Mutating a nanobody against RecX

The target was the regulatory protein RecX from Xanthomonas campestris pv. campestris. Its binding site combined helical surfaces with neighbouring loops and carried many charged side chains.

Target sequence: MSEQAPAPKRGRRFKEQTPVQRALGLLVRREHSKKELNRKLQARGIEPEAAQAAVERLAGEGWQDDVRFAASVVRNRASSGYGPLHIRAELGTHGLDSDAVSAAMATFEGDWTENALDLIRRRFGEDGPVDLAQRRKAADLLARRGFDGNSIRLATRFDLED

Starting nanobody: EVQLVESGGGLVQPGGSLRLSCAASGFRFFKWSMSWVRQAPGKGLEWIGRIYVSGSTNYNPSLESLVTISRDNSKNTLYLQMNSLRAEDTATYYCARDRSGSTSDGVDGLGYWGQGTTVTVSS

Predicted complex (target, then binder):
């Protein structure tokens, strides 16, 4: 029949993933922002234009979505004991504008003070804080976690006088 | 020990209003979220709503226009105001201490419960 040209492609069963295939592999594991996905593809040696083209294609097909990504960050950080100031700052590092950040924050269905209370109960017990020294430690923890001042006040009081 | 005692139930005419109270003792009430739940005869539990430590509320969407939850931390008391009552609002009403701190909703996070107070809506 016909003579087959040498076909190096067939001899390589260890197929290099295309930029799209590699990006899909990341997205199957979790949501990614466009910025994060571009960075990861380029860290693997993919040219910036090829990385961006793969990311834009997957965004256009609905596999990648910055809105879903942002909502997933809000859920995951809130459940891990982080406050709204931390989460807003984190979303900003992904190139989301203030409107997109605010929209993502609005997907939070709980109460930030309740999350602060849960963290304090786990660290200091159900009755904590029990004195002024413990209150200071609790407030410092909540501040480092990015809770706002009202949540810190309510979660760290040990009587009604404040 | 944690105690929750509901009161204020009784007979009320359709279209009427009623305010239920829940007296709390044995724990630091001001540090806990609280919920109201009801059970109509022959039905399952229905979560009514929650009031957070912050004072914010979250209601069952089907009841949101009919109910208001409030609290008075100085009296260790939780309140449920109900308006425009109908026969289907006939139920035993319970208050419960919320597990708090998480994003869990509904009855799954509720720990301690009162014995309930019965509301009957009838002519």
């Amino acid at each position: 029949m016909s003579e087959q040209a040498p076909a190096p492609k067939r001899g390589r069963r260890f197929k290099e993933q295309t930029p799209v295939q590699r990006a899909l592999g990341l997205l199957v594991r979790r949501e990614h922002s466009k910025k994060e996905l571009n960075r990861k593809l380029q860290a693997r040696g993919i040219e910036p234009e090829a990385a961006q083209a793969a990311v834009e294609r997957l965004a256009g097909e609905g596999w990648q979505d910055d809105v879903r990504f942002a909502a997933s960050v809000v859920r995951n950080r809130a459940s891990s004991g982080y406050g709204p100031l931390h989460i807003r700052a984190e979303l900003g590092t992904h190139g989301l504008d203030s409107d997109a950040v605010s929209a993502a924050m609005a997907t939070f269905e709980g109460d930030w003070t309740e999350n602060a209370l849960d963290l304090i109960r786990r660290r200091f017990g159900e009755d904590g804080p029990v004195d002024l020294a413990q209150r200071r430690k609790a407030a410092d923890l909540l501040a480092r976690r990015g809770f706002d001042g009202n949540s810190i006040r309510l979660a760290t009081r040990f009587d009604l006088e404040d | 020990e944690v105690q929750l005692v509901e009161s204020g139930g009784g007979l009320v005419q359709p279209g009427g209003s009623l305010r239920l109270s829940c007296a709390a003792s044995g724990f630091r009430f001001f540090k806990w979220s609280m919920s109201w739940v009801r059970q109509a005869p022959g039905k399952g539990l229905e979560w009514i709503g929650r009031i957070y430590v912050s004072g914010s509320t979250n209601y069952n969407p089907s009841l949101e226009s009919l109910v208001t939850i409030s609290r008075d931390n100085s009296k260790n008391t939780l309140y449920l105001q109900m308006n425009s009552l109908r026969a289907e609002d006939t139920a035993t009403y319970y208050c419960a201490r919320d597990r708090s701190g998480s994003t869990s909703d509904g009855v799954d996070g509720l720990g301690y419960w009162g014995q309930g107070t019965t509301v009957t809506v009838s002519s």

Residues are numbered sequentially along each chain, without an antibody numbering scheme. All structures and outcomes here were computed, so "better" and "worse" reflect predictions rather than measured affinities.

In the starting model, the binder's first complementarity-determining region (CDR1) lay against the target loops around Asp127 and Arg157, and also reached Glu114 and Arg121. CDR2 met target Asp111, Glu114 and Leu117. Each mutant was made from, and compared with, the best design so far, called the reference. All mutations were in the binder.

1. Changing Phe30 to Lys in CDR1 gave a mutant predicted to bind far worse. The phenyl ring had rested against target Arg157, Asp159 and Leu160, whereas the mutant could not be placed reliably on the target. This suggested that the starting interface depended on the ring's packing. The reference stood.

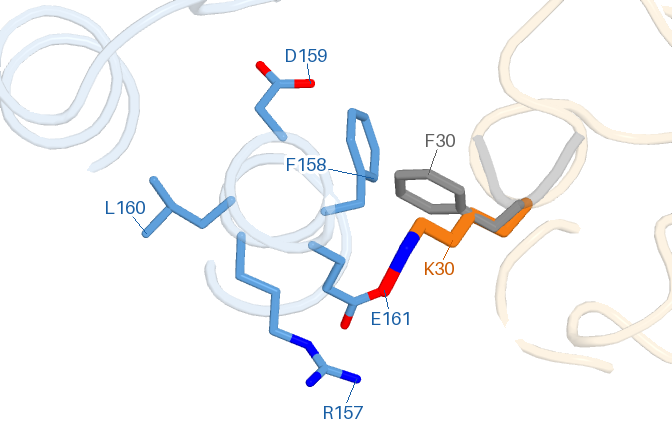
Phe30 to Lys beside target Arg157 through Glu161, with the old side chain gray, the new one orange and target residues blue. Only one of the repeated predictions is pictured each time, with dashes for its possible hydrogen bonds; the text goes by what most predictions agree on, which may be fewer bonds.

2. With Thr103 to His in CDR3, the nanobody was predicted to bind slightly better. Threonine had only grazed target Gly110, and histidine found no stable partner. Binder Arg28 lost its packing against target Phe158, and binder Val53 its backbone hydrogen bond to target Glu114. The contacts did not explain the gain, but this mutant became the reference.

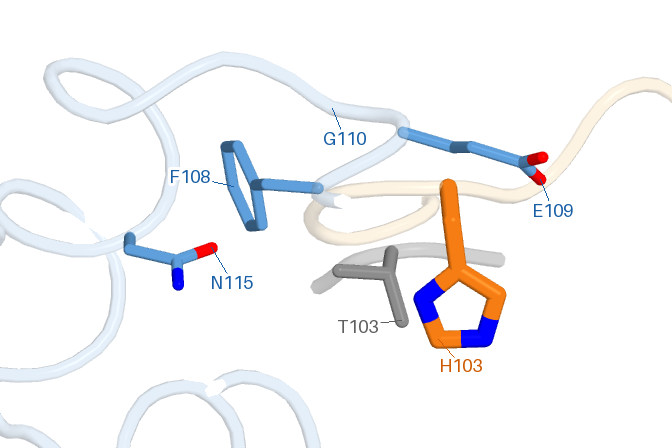
Thr103 to His near target Phe108, Gly110 and Asn115.

3. Ser33 to Asn in CDR1 left predicted binding about the same. Both small polar side chains hydrogen-bonded to target Glu114, so the amide apparently could stand in for the hydroxyl. Contacts elsewhere were both gained and lost, and the mutation was not kept.

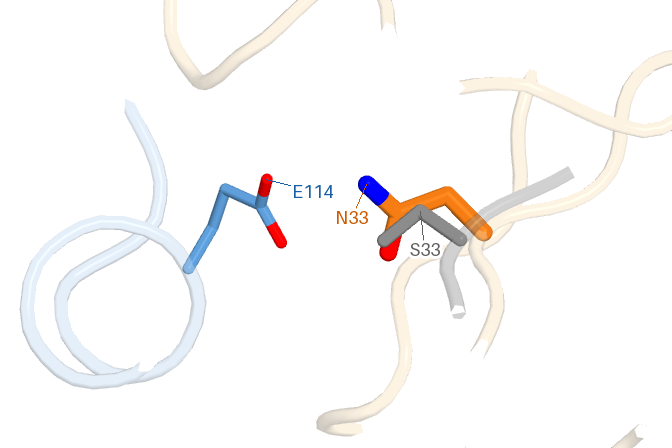
Ser33 to Asn beside target Glu114.

4. The Lys31 to Met mutant was predicted to bind about as well as the reference. Lysine had hydrogen-bonded to the backbone of target Asp127 and Gly128. Methionine instead packed against Ala155, Arg157 and Phe158, while its own backbone kept the bond to target Arg121. Nonpolar packing may have offset the lost polar contacts. The reference was unchanged.

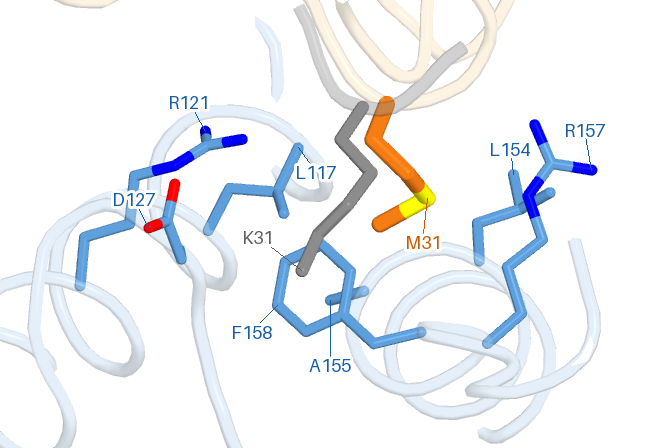
Lys31 to Met among target Arg121, Asp127, Ala155, Arg157 and Phe158.

5. Val53 to Met, Arg97 to Leu, Gly101 to Arg and Ser102 to His together made predicted binding far worse. In the reference, binder Arg97 formed a salt bridge with target Glu126, while binder Val53 and Ser102 touched target Leu117 and Phe108, respectively. Leucine could not supply that charge pair, but no dependable complex emerged and no single cause could be isolated. The mutant was discarded.

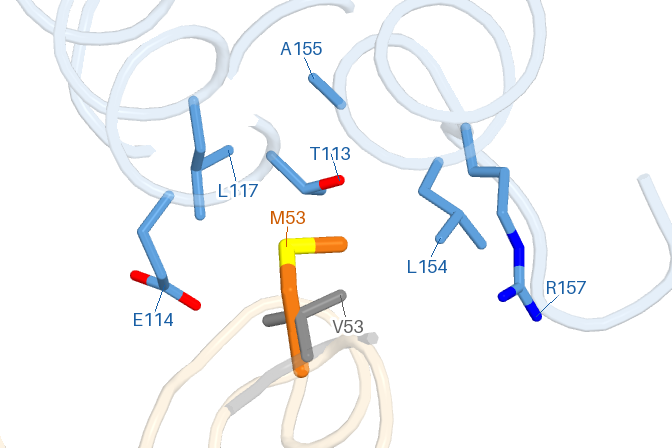
Val53 to Met near target Glu114, Leu117 and Leu154.

6. A mutant combining Lys31 to Tyr, Tyr52 to His, Val53 to Trp and Arg99 to His was predicted to bind far worse and was dropped. Its position on the target was uncertain. Tryptophan may have been too large for valine's place against target Leu117, and histidine was unlikely to preserve the salt bridge from binder Arg99 to target Asp118.

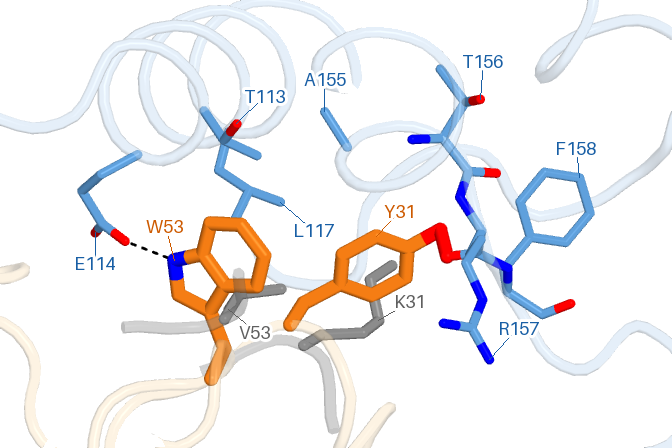
Lys31 to Tyr and Val53 to Trp near target Glu114, Leu117 and Arg157.

7. Lys31 to Leu, Ser56 to Thr, Gly101 to Pro and His103 to Ser made little difference to predicted binding. Leucine kept the backbone bond to target Arg121 but lost lysine's bonds to Asp127 and Gly128. Proline packed against target Glu114 and Asp118, where glycine had made scant contact, and the other two new residues hardly engaged the target. Gains and losses may have cancelled, and none of these mutations was retained.

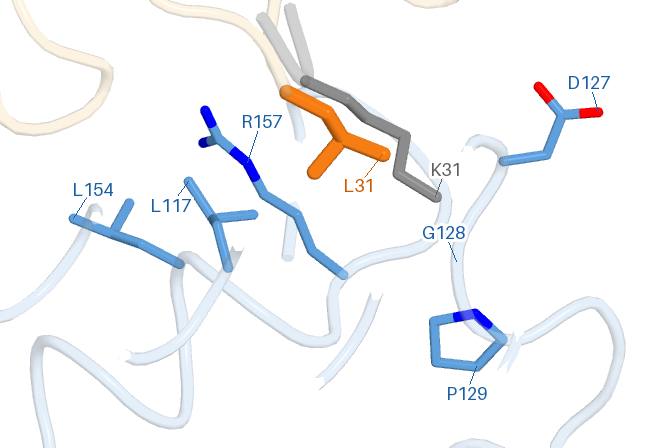
Lys31 to Leu near target Leu117, Asp127, Gly128 and Arg157.

8. After Tyr52 to Leu in CDR2, predicted binding was essentially unchanged. Leucine lay against target Asp111 and Glu114 as tyrosine had, suggesting that this contact required neither an aromatic ring nor a hydroxyl. The reference kept tyrosine.

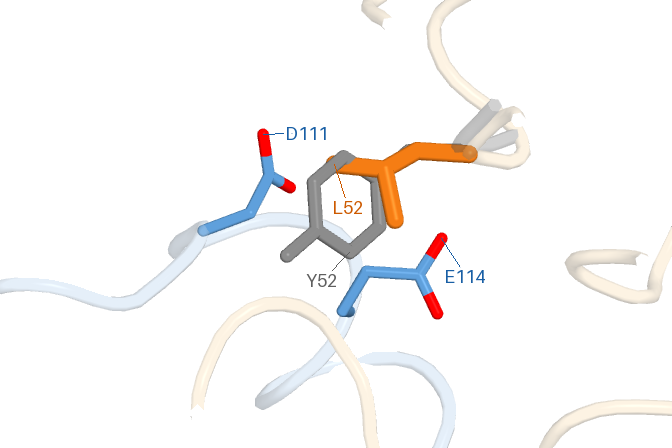
Tyr52 to Leu beside target Asp111 and Glu114.

9. Trp32 to Val, Tyr52 to Met, Arg99 to Lys and Gly101 to Asn yielded a nanobody predicted to bind far worse. Binder Trp32 had packed against target Arg121 and Glu126, a span that valine would struggle to cover. Lysine preserved the charge at position 99, though not arginine's hydrogen-bonding geometry. Without a trustworthy model of the complex, these remained only possible causes. The reference stood.

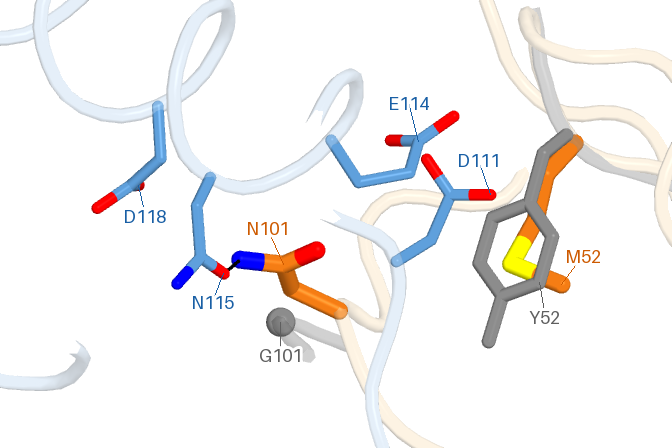
Tyr52 to Met and Gly101 to Asn near target Asp111, Glu114, Asn115 and Asp118.

10. Carrying Lys31 to Leu alone, the nanobody was predicted to bind worse. The bonds to target Asp127 and Gly128 disappeared, and leucine, unlike methionine, gained no packing in return. Binder Arg28 also traded its bonds to the target backbone for a salt bridge with Glu161. The mutation was rejected, and the result implied that its companions in mutant 7 had compensated for it.

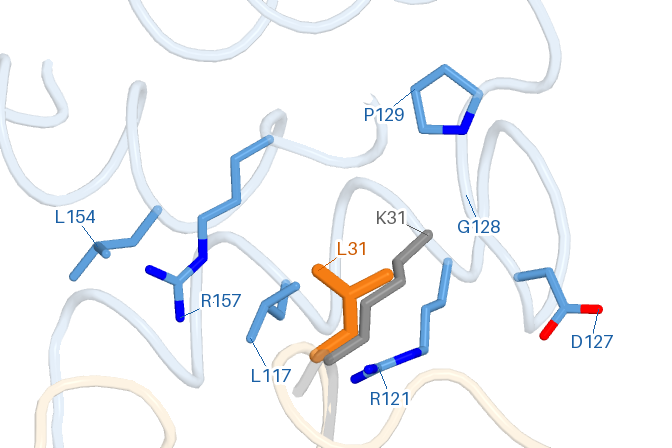
Lys31 to Leu among target Arg121, Asp127, Gly128 and Pro129.

11. When Phe30 to Ser, Lys31 to Leu, Ser54 to Asn and Gly109 to Ala were combined, predicted binding was far worse. No reliable binding arrangement was found. Losing the ring that lay on target Arg157, Asp159 and Leu160 plausibly added to the cost of leucine, in keeping with mutants 1 and 10. This set was also discarded.

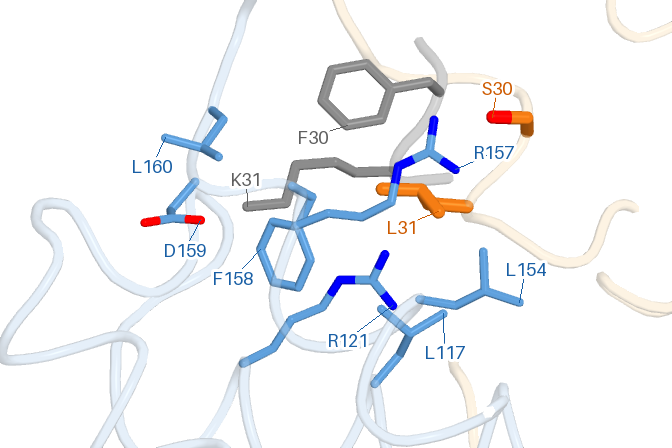
Phe30 to Ser and Lys31 to Leu near target Arg121 and Arg157 through Leu160.

12. The mutant with Lys31 to Met, Ser54 to Asp, Ser56 to Arg and Asp105 to Asn was predicted to bind better and became the reference. Binder Arg56 formed a salt bridge with target Asp111, which Ser56 had only brushed. Position 54 exchanged its hydrogen bond to that aspartate for packing against target Leu154. Binder Met31 lay against target Ala155 and Arg157, while Asn105 made no lasting contact. Since methionine alone had been neutral, the new charge pair was a plausible contributor, although it was never tested separately.

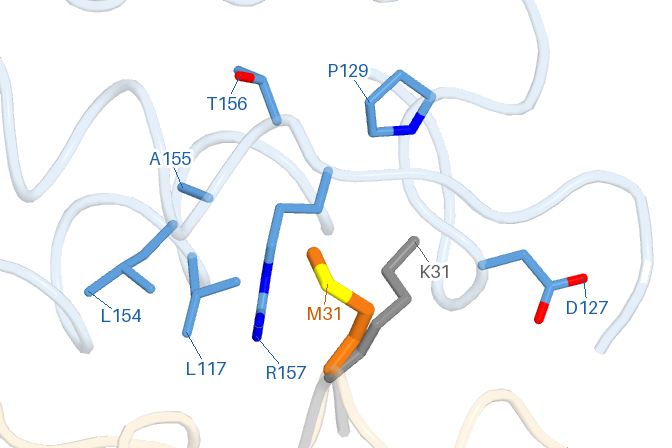
Lys31 to Met near target Leu154, Ala155 and Arg157.

13. Phe30 to Lys, made in the new reference, was predicted to bind worse, though with some doubt. Phenylalanine had packed against target Arg157 and Asp159 and bonded to Arg157 through its backbone. Lysine instead engaged target Phe158 and formed a salt bridge with Asp162. Unlike mutant 1, this one could still be placed on the target, perhaps because the rest of the interface now gave more support. It was not kept.

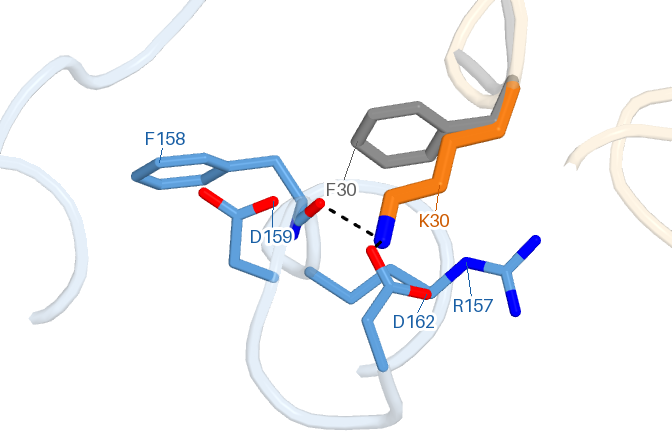
Phe30 to Lys beside target Arg157, Phe158, Asp159 and Asp162.

14. With Phe30 to Lys, Ser33 to Asn, Asp98 to His and Leu110 to Ala, the nanobody was predicted to bind better, and all four were carried forward. This time lysine kept the packing and backbone bond with target Arg157, despite their like charges, and formed a salt bridge with Asp159. Binder Asn33 maintained the bond to target Glu114, and binder Ser100 gained one to target Asp118. Positions 98 and 110 had no persistent target contact before or after, but might have altered the shape of CDR3. The gain could be credited only to the combination.

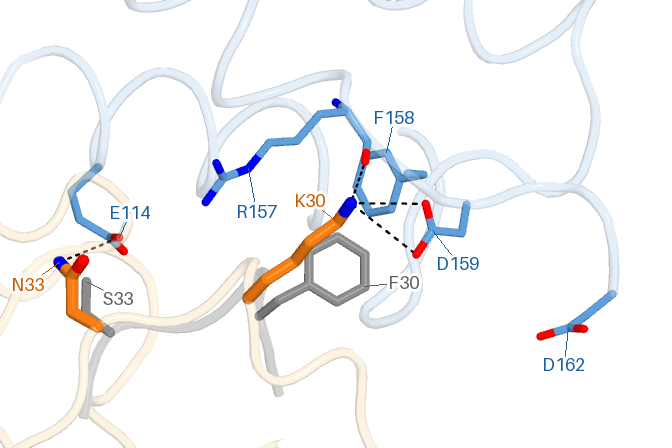
Phe30 to Lys and Ser33 to Asn with target Glu114, Arg157 and Asp159.

15. Met31 to Trp, Asn33 to His, Asp54 to Phe and Ser100 to Asn produced a mutant predicted to bind far worse, and the reference was retained. The complex could not be modelled with confidence. Three larger rings may have crowded the interface, and replacing binder Ser100 may have broken its hydrogen bonds to target Asp118 and Arg121.

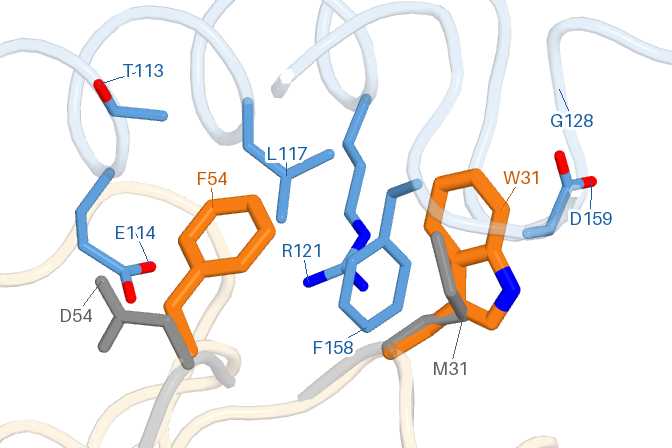
Met31 to Trp and Asp54 to Phe near target Glu114, Leu117 and Arg121, with the old binder laid onto the new pose.

Mutant 14 was the best design overall. It had a confidently modelled interface and was predicted to bind far better than the starting nanobody. It combined His103 from mutant 2; Met31, Asp54, Arg56 and Asn105 from mutant 12; and its own Lys30, Asn33, His98 and Ala110.

Final nanobody: EVQLVESGGGLVQPGGSLRLSCAASGFRFKMWNMSWVRQAPGKGLEWIGRIYVDGRTNYNPSLESLVTISRDNSKNTLYLQMNSLRAEDTATYYCARHRSGSHSNGVDGAGYWGQGTTVTVSS

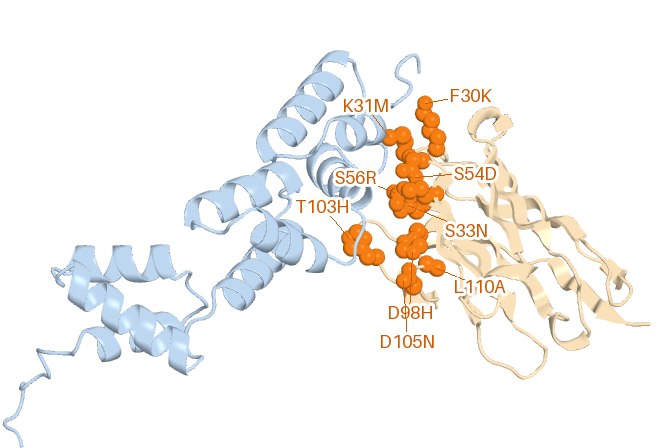
The final complex, with the target pale blue, the binder pale orange and side chains that differ from the start as orange spheres.

The predictions favored a binder whose CDR1 combined packing with hydrogen bonds involving the backbone. Binder Arg28 bonded to the main chain of target Asp127 and Asp159, and binder Trp32 covered target Arg121 and Glu126. Position 31 suited a long, flexible side chain, either lysine for hydrogen bonding or methionine for packing, and position 33 suited a small hydrogen-bond donor facing target Glu114. Position 30 favored phenylalanine in single comparisons, with lysine succeeding only alongside other mutations.

Beyond CDR1, the favored design paired binder Arg56 and Arg97 with target Asp111 and Glu126, respectively, and set a compact Val53 against target Leu117. Position 52 accepted tyrosine or leucine. Binder Ser100 added polar contacts, as did His103, which in the final model bonded to target Asp111 and Asn115. The predictions disfavored leucine alone at position 31, as well as combinations that put bulky rings at 31 and 53 or 54, or that replaced Trp32, Arg97 or Arg99, although the individual costs within those combinations remained unknown.